Target, a PD(D/E)XK endonuclease domain-containing protein from Alphaproteobacteria: MNRNAVISLGLARGFNAFLPVYDDGIDFILHSEAEGLLRKVQLKSRWTIDHKYTGRDIWIAFPIQAEWYLMPHDTMLELARRFGITDTGSWRDRGIYSKPRPSKELIAACAPWQFGPGRCCRGRDGTVRN

Starting design, a 77-residue minibinder: SFMEILSGLSSEEVARIASEAAENPEFYRFLQRMAQEAARRMQERAEQEGEEEEEDEEDRYYKMIARIFLIAWAQRQ

The predicted pose of the binder on its target:
Amino acid sequence: MNRNAVISLGLARGFNAFLPVYDDGIDFILHSEAEGLLRKVQLKSRWTIDHKYTGRDIWIAFPIQAEWYLMPHDTMLELARRFGITDTGSWRDRGIYSKPRPSKELIAACAPWQFGPGRCCRGRDGTVRN
Amino acid sequence: SFMEILSGLSSEEVARIASEAAENPEFYRFLQRMAQEAARRMQERAEQEGEEEEEDEEDRYYKMIARIFLIAWAQRQ
């Protein structure tokens, strides 16, 4: 497990260094051997969508209050459409939307992708991706 | 400063620290608490910044903490 995580992180950094000219959408790769998971991750300071991540199987890690979330960008884009965010000028003009304080409804929609110390407290919706 | 040192860690150093935290319950719990505080601080800073977002050394520090924790968390899954 630990060796594979180090190898995967090293490959992600080498892969990013090898590919930064072509693909600046990956900060690092997460690996869980027990879950058989590899995740291409972009880490953001806020709930953020960006057109350049569309269709790339990129996951966004972002904070809300004291909790961290790891969520597929394409799922965040579906939520953005549902909540009318894709009708905003920032999205229409720049293809980027970054919300300092998401609405209560949007936060609730992100709950299944919460990870970290609050997992057991958030299990009320029956889904935990952490 | 510690902020400058931590924000400059290589991917190999990050992986090493995360692996140590994944295997040491006291270190993992400490990292969890640091990640929670980082999330709170980033939220406060985002609200003060409003629509204009600018990353500085403090933001890079909080992101590094979150990155180390996320990698350690993933190893424990």

The site was a set of target strands carrying F28, L30, L43, P63 and W68, flanked by loops bearing R46, Q65, R101 and F115. The binder's third helix lay along target W68 and Q65, its fourth covered F28, L30 and F115, and the acidic loop between them faced R46. All structures and binding changes here were computed; none was measured.

Each round applied swaps to the reference, meaning the best design up to that point.

## Round 1: S11D + E54S + Q75M

Predicted binding was unchanged by S11D + E54S + Q75M, so the starting design remained the reference. Binder S11 had grazed target L9, whereas D11 rested against L19. Position 54 made no lasting contact either way, and M75 only brushed target R13 and F15. These looked like peripheral positions.

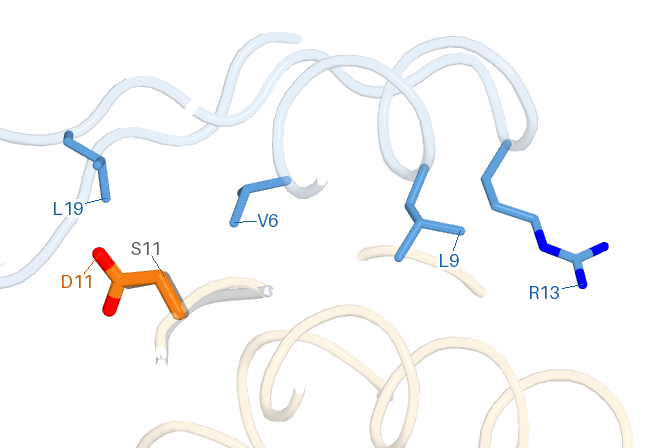
S11D near target V6, L9, R13 and L19, with the old side chain gray, the new one orange and target residues blue. In every panel, a dashed line is a polar contact in that particular model; some don't hold up in repeat predictions, and the text doesn't count them.

## Round 2: F69S

F69S made no appreciable difference to predicted binding and was not kept. The phenylalanine had lain against target F115, G116 and P117; serine lost those contacts, and the binder shifted. That packing was apparently dispensable in this design.

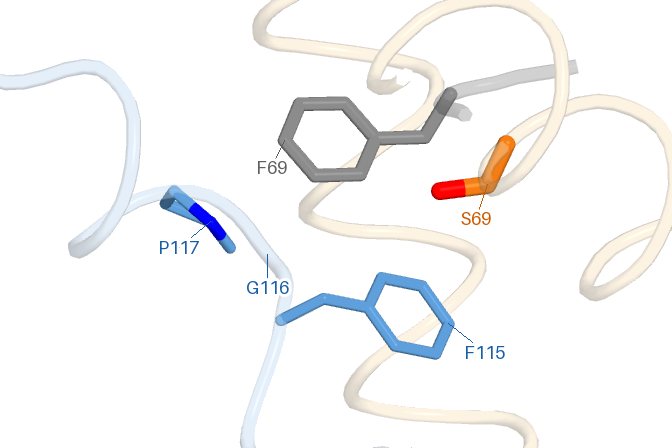
F69S beside target F115, G116 and P117.

## Round 3: Q43T

Q43T improved predicted binding and became the reference. Glutamine, on the third helix, had hydrogen-bonded to the backbone of target Q65 and P100. Threonine kept the bond and packing with Q65 but lost P100, and the binder moved. A shorter polar side chain may have let the helix settle better, though the contacts alone do not explain the gain.

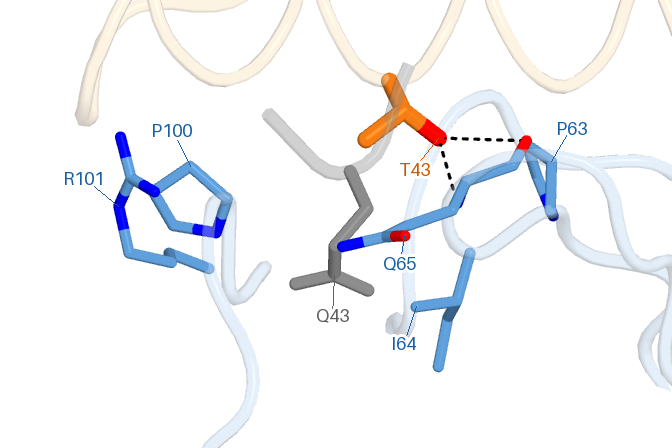
Q43T among target P63, I64, Q65, P100 and R101.

## Round 4: F30Y + M64I + L70N

F30Y + M64I + L70N was predicted to destabilize the complex severely and was discarded. The variant could not be placed reliably on the target. Binder F30 and M64 had made no stable target contacts, but binder L70 had sat among target F28, L30, L70 and F115. A polar amide in that greasy patch is the likeliest cause, although the other swaps could have disturbed the binder's fold.

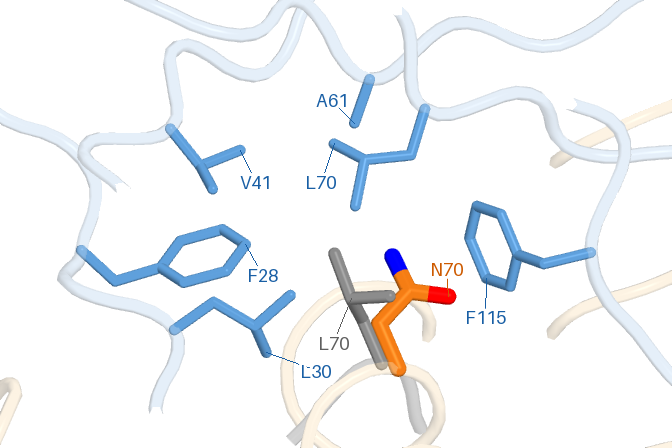
L70N, overlaid on the earlier design's pose, with target F28, L30, V41, A61, L70 and F115.

## Round 5: F30M

With F30M, predicted binding stayed level, and the reference stood. Neither side chain held on to the target, which suggests that this third-helix position contributed little directly.

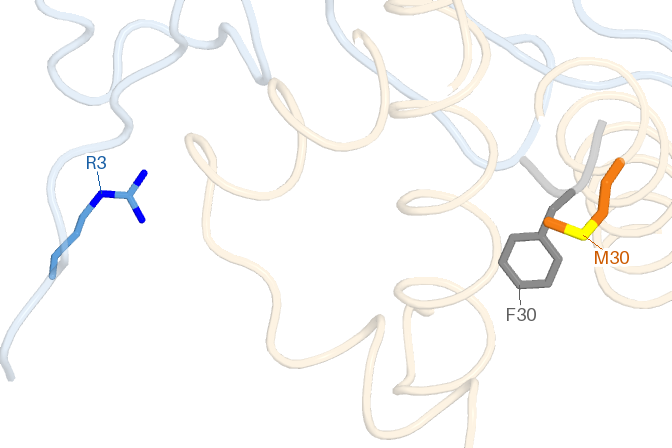
F30M with target R3.

## Round 6: A35L + A46V + E49M

A35L + A46V + E49M was expected to give a weaker binder and was dropped. Binder L35 kept its backbone hydrogen bond to target W68 and added packing on W68 and F115, while V46 added target S45. M49 gave up glutamate's salt bridge to target R46. The binder shifted, so crowding along the third helix may have mattered, as may the lost charge pair.

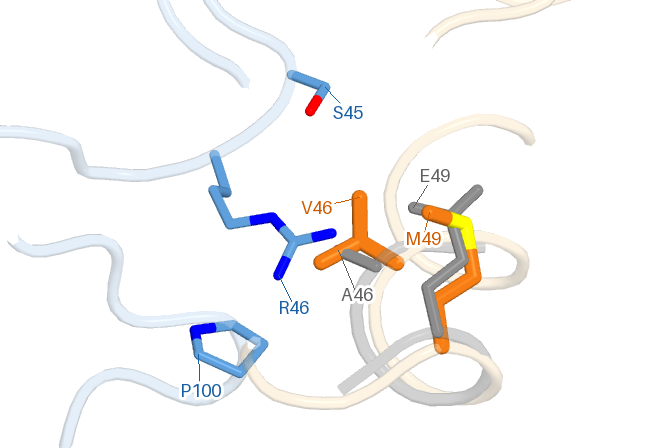
A46V and E49M near target S45, R46 and P100.

## Round 7: A74M

A74M left predicted binding about where it was and was not adopted. Alanine, near the end of the fourth helix, already touched target L30, and methionine also reached S32. There seemed to be room here, but little reward for filling it.

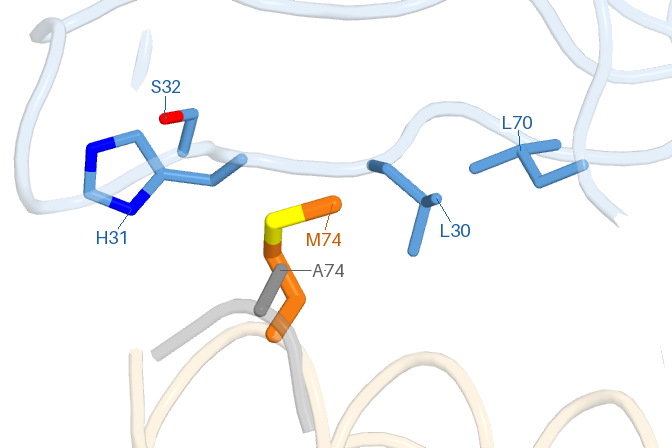
A74M beside target L30, H31, S32 and L70.

## Round 8: G50P + L70M + W73A

G50P + L70M + W73A was predicted to stabilize the complex, and all three swaps entered the reference. Binder L70 had contacted target F28, L30, L70 and F115; M70 lay against A61, W68 and F115 instead. A73 retained target F115 but lost tryptophan's contacts with R119, C120 and C121. P50 preserved the backbone hydrogen bond to target R46.

The binder repositioned, and its E49 and E53 lost their salt bridges to R46, with E49 now bonding through its backbone. Flexible methionine, less bulk at 73 and a stiffer loop could each have contributed; this round could not separate them.

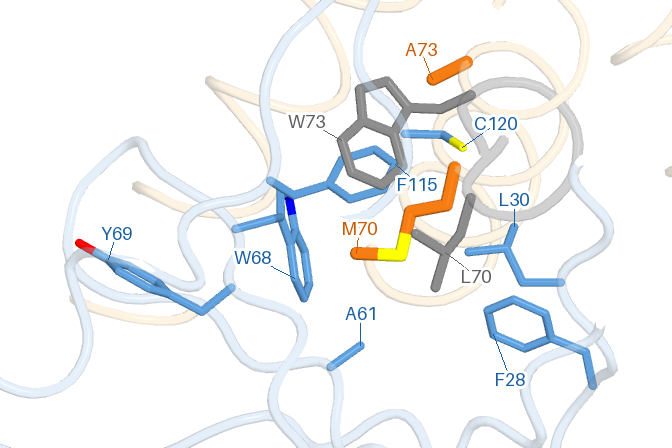
L70M and W73A with target F28, L30, A61, W68, Y69, F115 and C120.

## Round 9: A15L + E49N + E52D

A15L + E49N + E52D had a neutral predicted effect and was set aside. Binder position 15 had no persistent contact before or after. N49 kept the backbone bond to target R46, and D52 formed one in place of glutamate's R46 packing and S98 hydrogen bond. Position 49 apparently did not need its charge here.

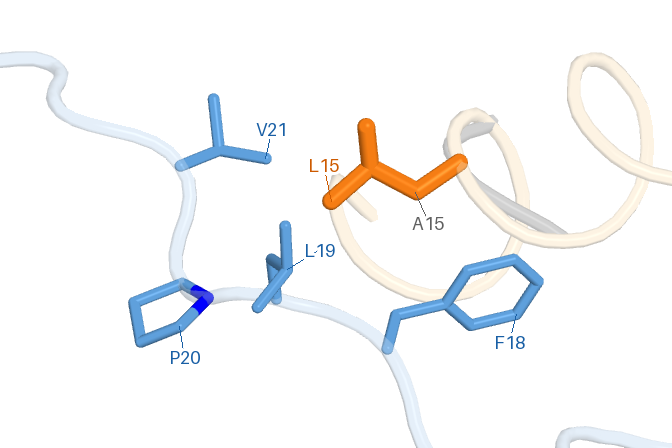
A15L, with the old binder overlaid on the new pose, near target F18, L19, P20 and V21.

## Round 10: E12M + E23P + A35V

Predicted binding was reduced by E12M + E23P + A35V, leaving the reference as it was. Binder M12 lost glutamate's packing on target L9 and its salt bridge to R13. P23 made no lasting contact, but proline could have strained the second helix. V35 kept the backbone bond to target W68 and added packing there. Any of the three might have been responsible.

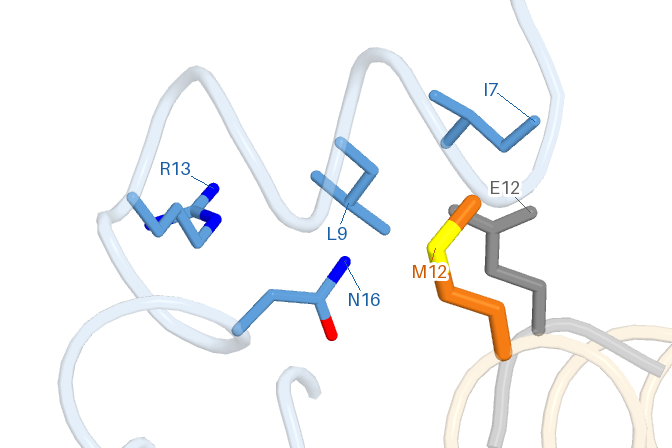
E12M near target I7, L9, R13 and N16.

## Round 11: S11D + F69W

S11D + F69W was expected to make a stronger binder, and both swaps were carried forward. Binder F69 had touched target F115, whereas the larger W69 spanned both F115 and W68. Binder M70 exchanged target W68 for L70, and D11 merely skimmed target L9. The extra aromatic packing is the more plausible explanation, since S11D had also appeared in the neutral first round, but neither swap was tested alone.

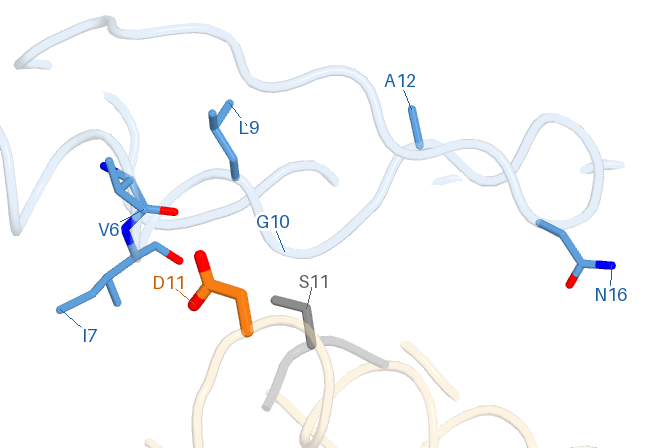
S11D with target V6, I7, L9, G10, A12 and N16.

## Round 12: D11S + E51M + A74D

D11S + E51M + A74D was expected to hurt binding and was rejected. Binder S11 lost the faint contact with target L9, and position 51 only grazed R46 either way. D74 gained hydrogen bonds to the backbone of target H31 and S32 and a salt bridge to R39, and the binder moved. Stripping water from a carboxylate beside target L30 may have cost more than those bonds repaid, though the other swaps remain suspects.

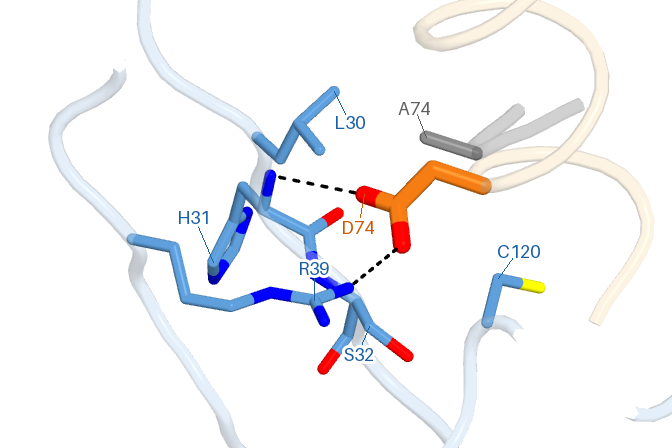
A74D among target L30, H31, S32, R39 and C120.

## Round 13: R67K

Predicted binding held steady with R67K, so arginine stayed. Both side chains lay against target F28, suggesting that either long, basic residue could cover the ring.

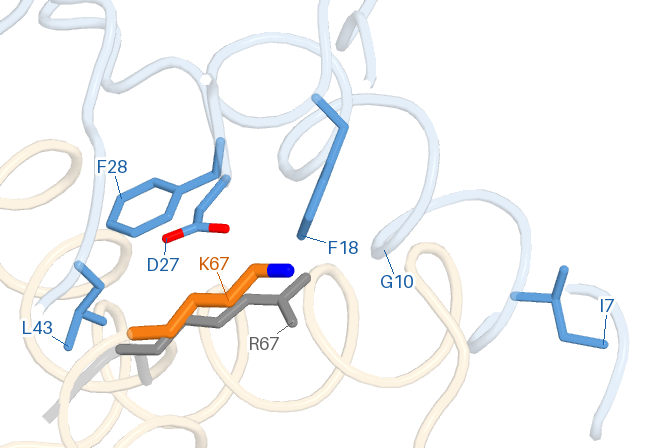
R67K with target I7, G10, F18, D27, F28 and L43.

## Round 14: A35L + E49F + E52I

A35L + E49F + E52I sharply reduced predicted binding and was not retained. Binder L35 again added packing on target W68, while the binder shifted and its W69 lost that residue. F49 and I52 made backbone bonds to target R46, but replaced acidic side chains with greasy ones beside a positive charge. Every variant that enlarged A35 had now done worse in the predictions, always alongside other swaps.

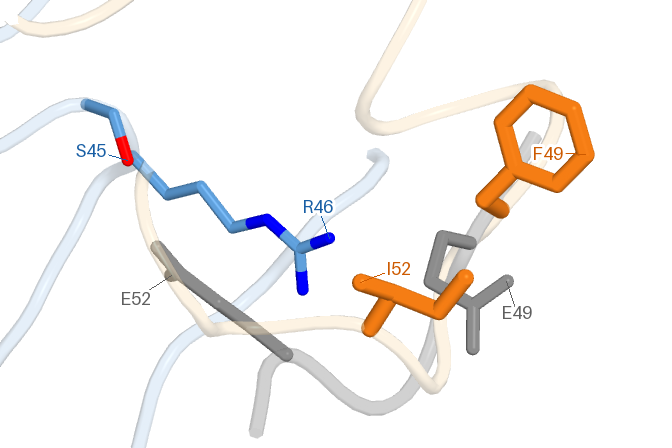
E52I and E49F beside target S45 and R46.

## Round 15: M70L

On its own, M70L was predicted to destabilize the complex, so methionine was kept. Binder M70 had reached target A61, L70 and F115; leucine touched L30 and F115, and the pose changed. The unbranched chain probably fitted toward A61 more easily, which supports a role for L70M in round 8.

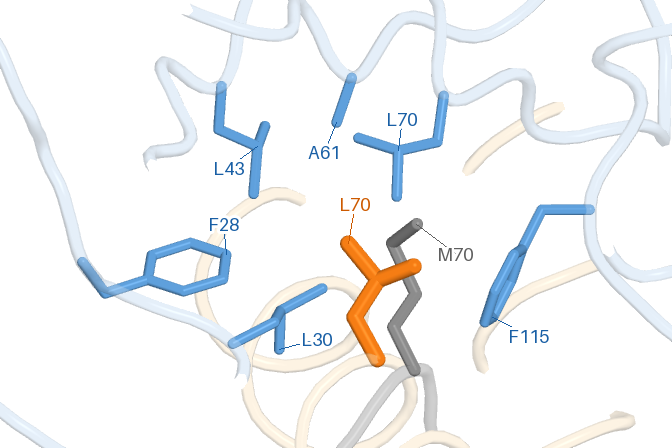
M70L among target F28, L30, L43, A61, L70 and F115.

## Round 16: E49Q + K63D

E49Q + K63D gave a weaker predicted binder and went no further. Binder Q49 preserved the backbone bond to target R46. K63, on the fourth helix, had stretched across target L43, K44 and S45, but aspartate reached only L43 as the binder shifted. Since an amide at 49 had been tolerated in round 9, the short, charged D63 is the likelier cause.

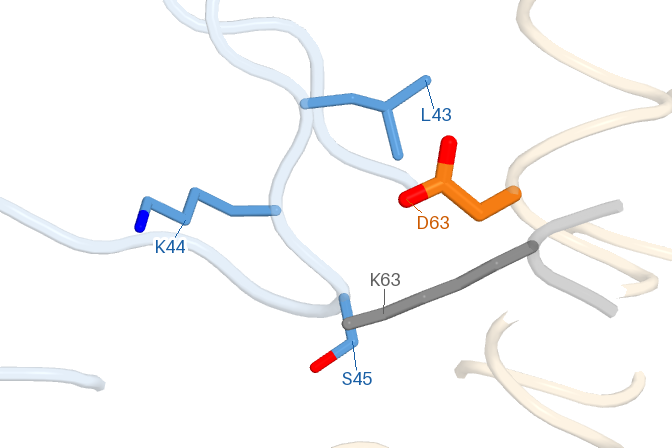
K63D beside target L43, K44 and S45.

## Round 17: E52D + K63H

E52D + K63H was expected neither to help nor to hurt, and the reference stayed. Binder D52 traded packing on target R46 for a backbone bond. H63 still covered target L43 and K44 and hydrogen-bonded to S45, suggesting that reach mattered more here than a full positive charge.

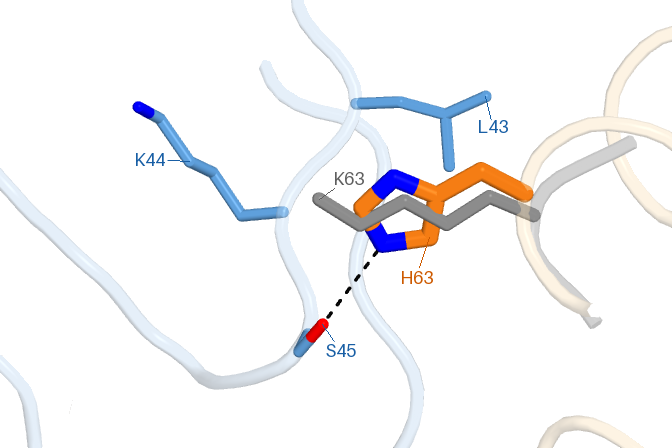
K63H beside target L43, K44 and S45.

## The final design

The best design came from round 11 and carried S11D + Q43T + G50P + F69W + L70M + W73A. Its predicted binding was far better than that of the start, with a confidently modelled interface.

Final sequence: SFMEILSGLSDEEVARIASEAAENPEFYRFLQRMAQEAARRMTERAEQEPEEEEEDEEDRYYKMIARIWMIAAAQRQ

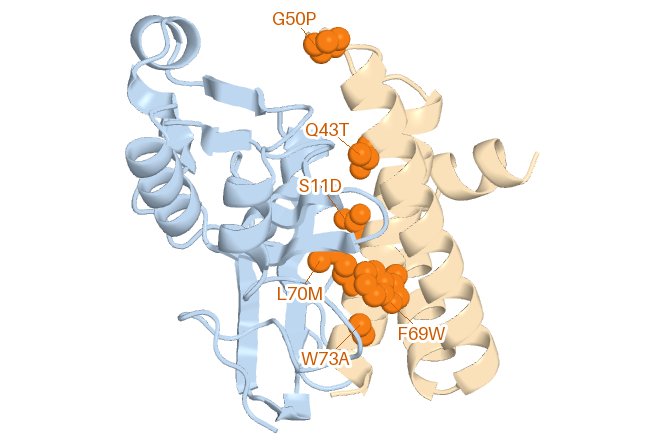
The final complex, with the target pale blue, the binder pale orange and side chains that differ from the start as orange spheres.

## What this target wants

The predictions favored hydrophobic coverage from the binder's fourth helix. Methionine at 70, against target A61, L70 and F115, outperformed leucine. The best design surrounded it with W69 on target W68 and F115, a small A73, and I71 and a long basic residue at 67 on target F28. Position 63 seemed to need enough reach to span target L43 to S45, which lysine or histidine supplied.

On the third helix, they favored threonine at 43 against target Q65 and, less certainly, alanine at 35. Binder A39 and M42 on target W68, and E47 paired with target R101, persisted but were never varied. The favored loop was polar, with P50 and backbone hydrogen bonds to target R46.

On the evidence of combined swaps only, the predictions argued against asparagine at 70, aspartate at 63 or 74, bulk at 35, and greasy residues at 49 and 52.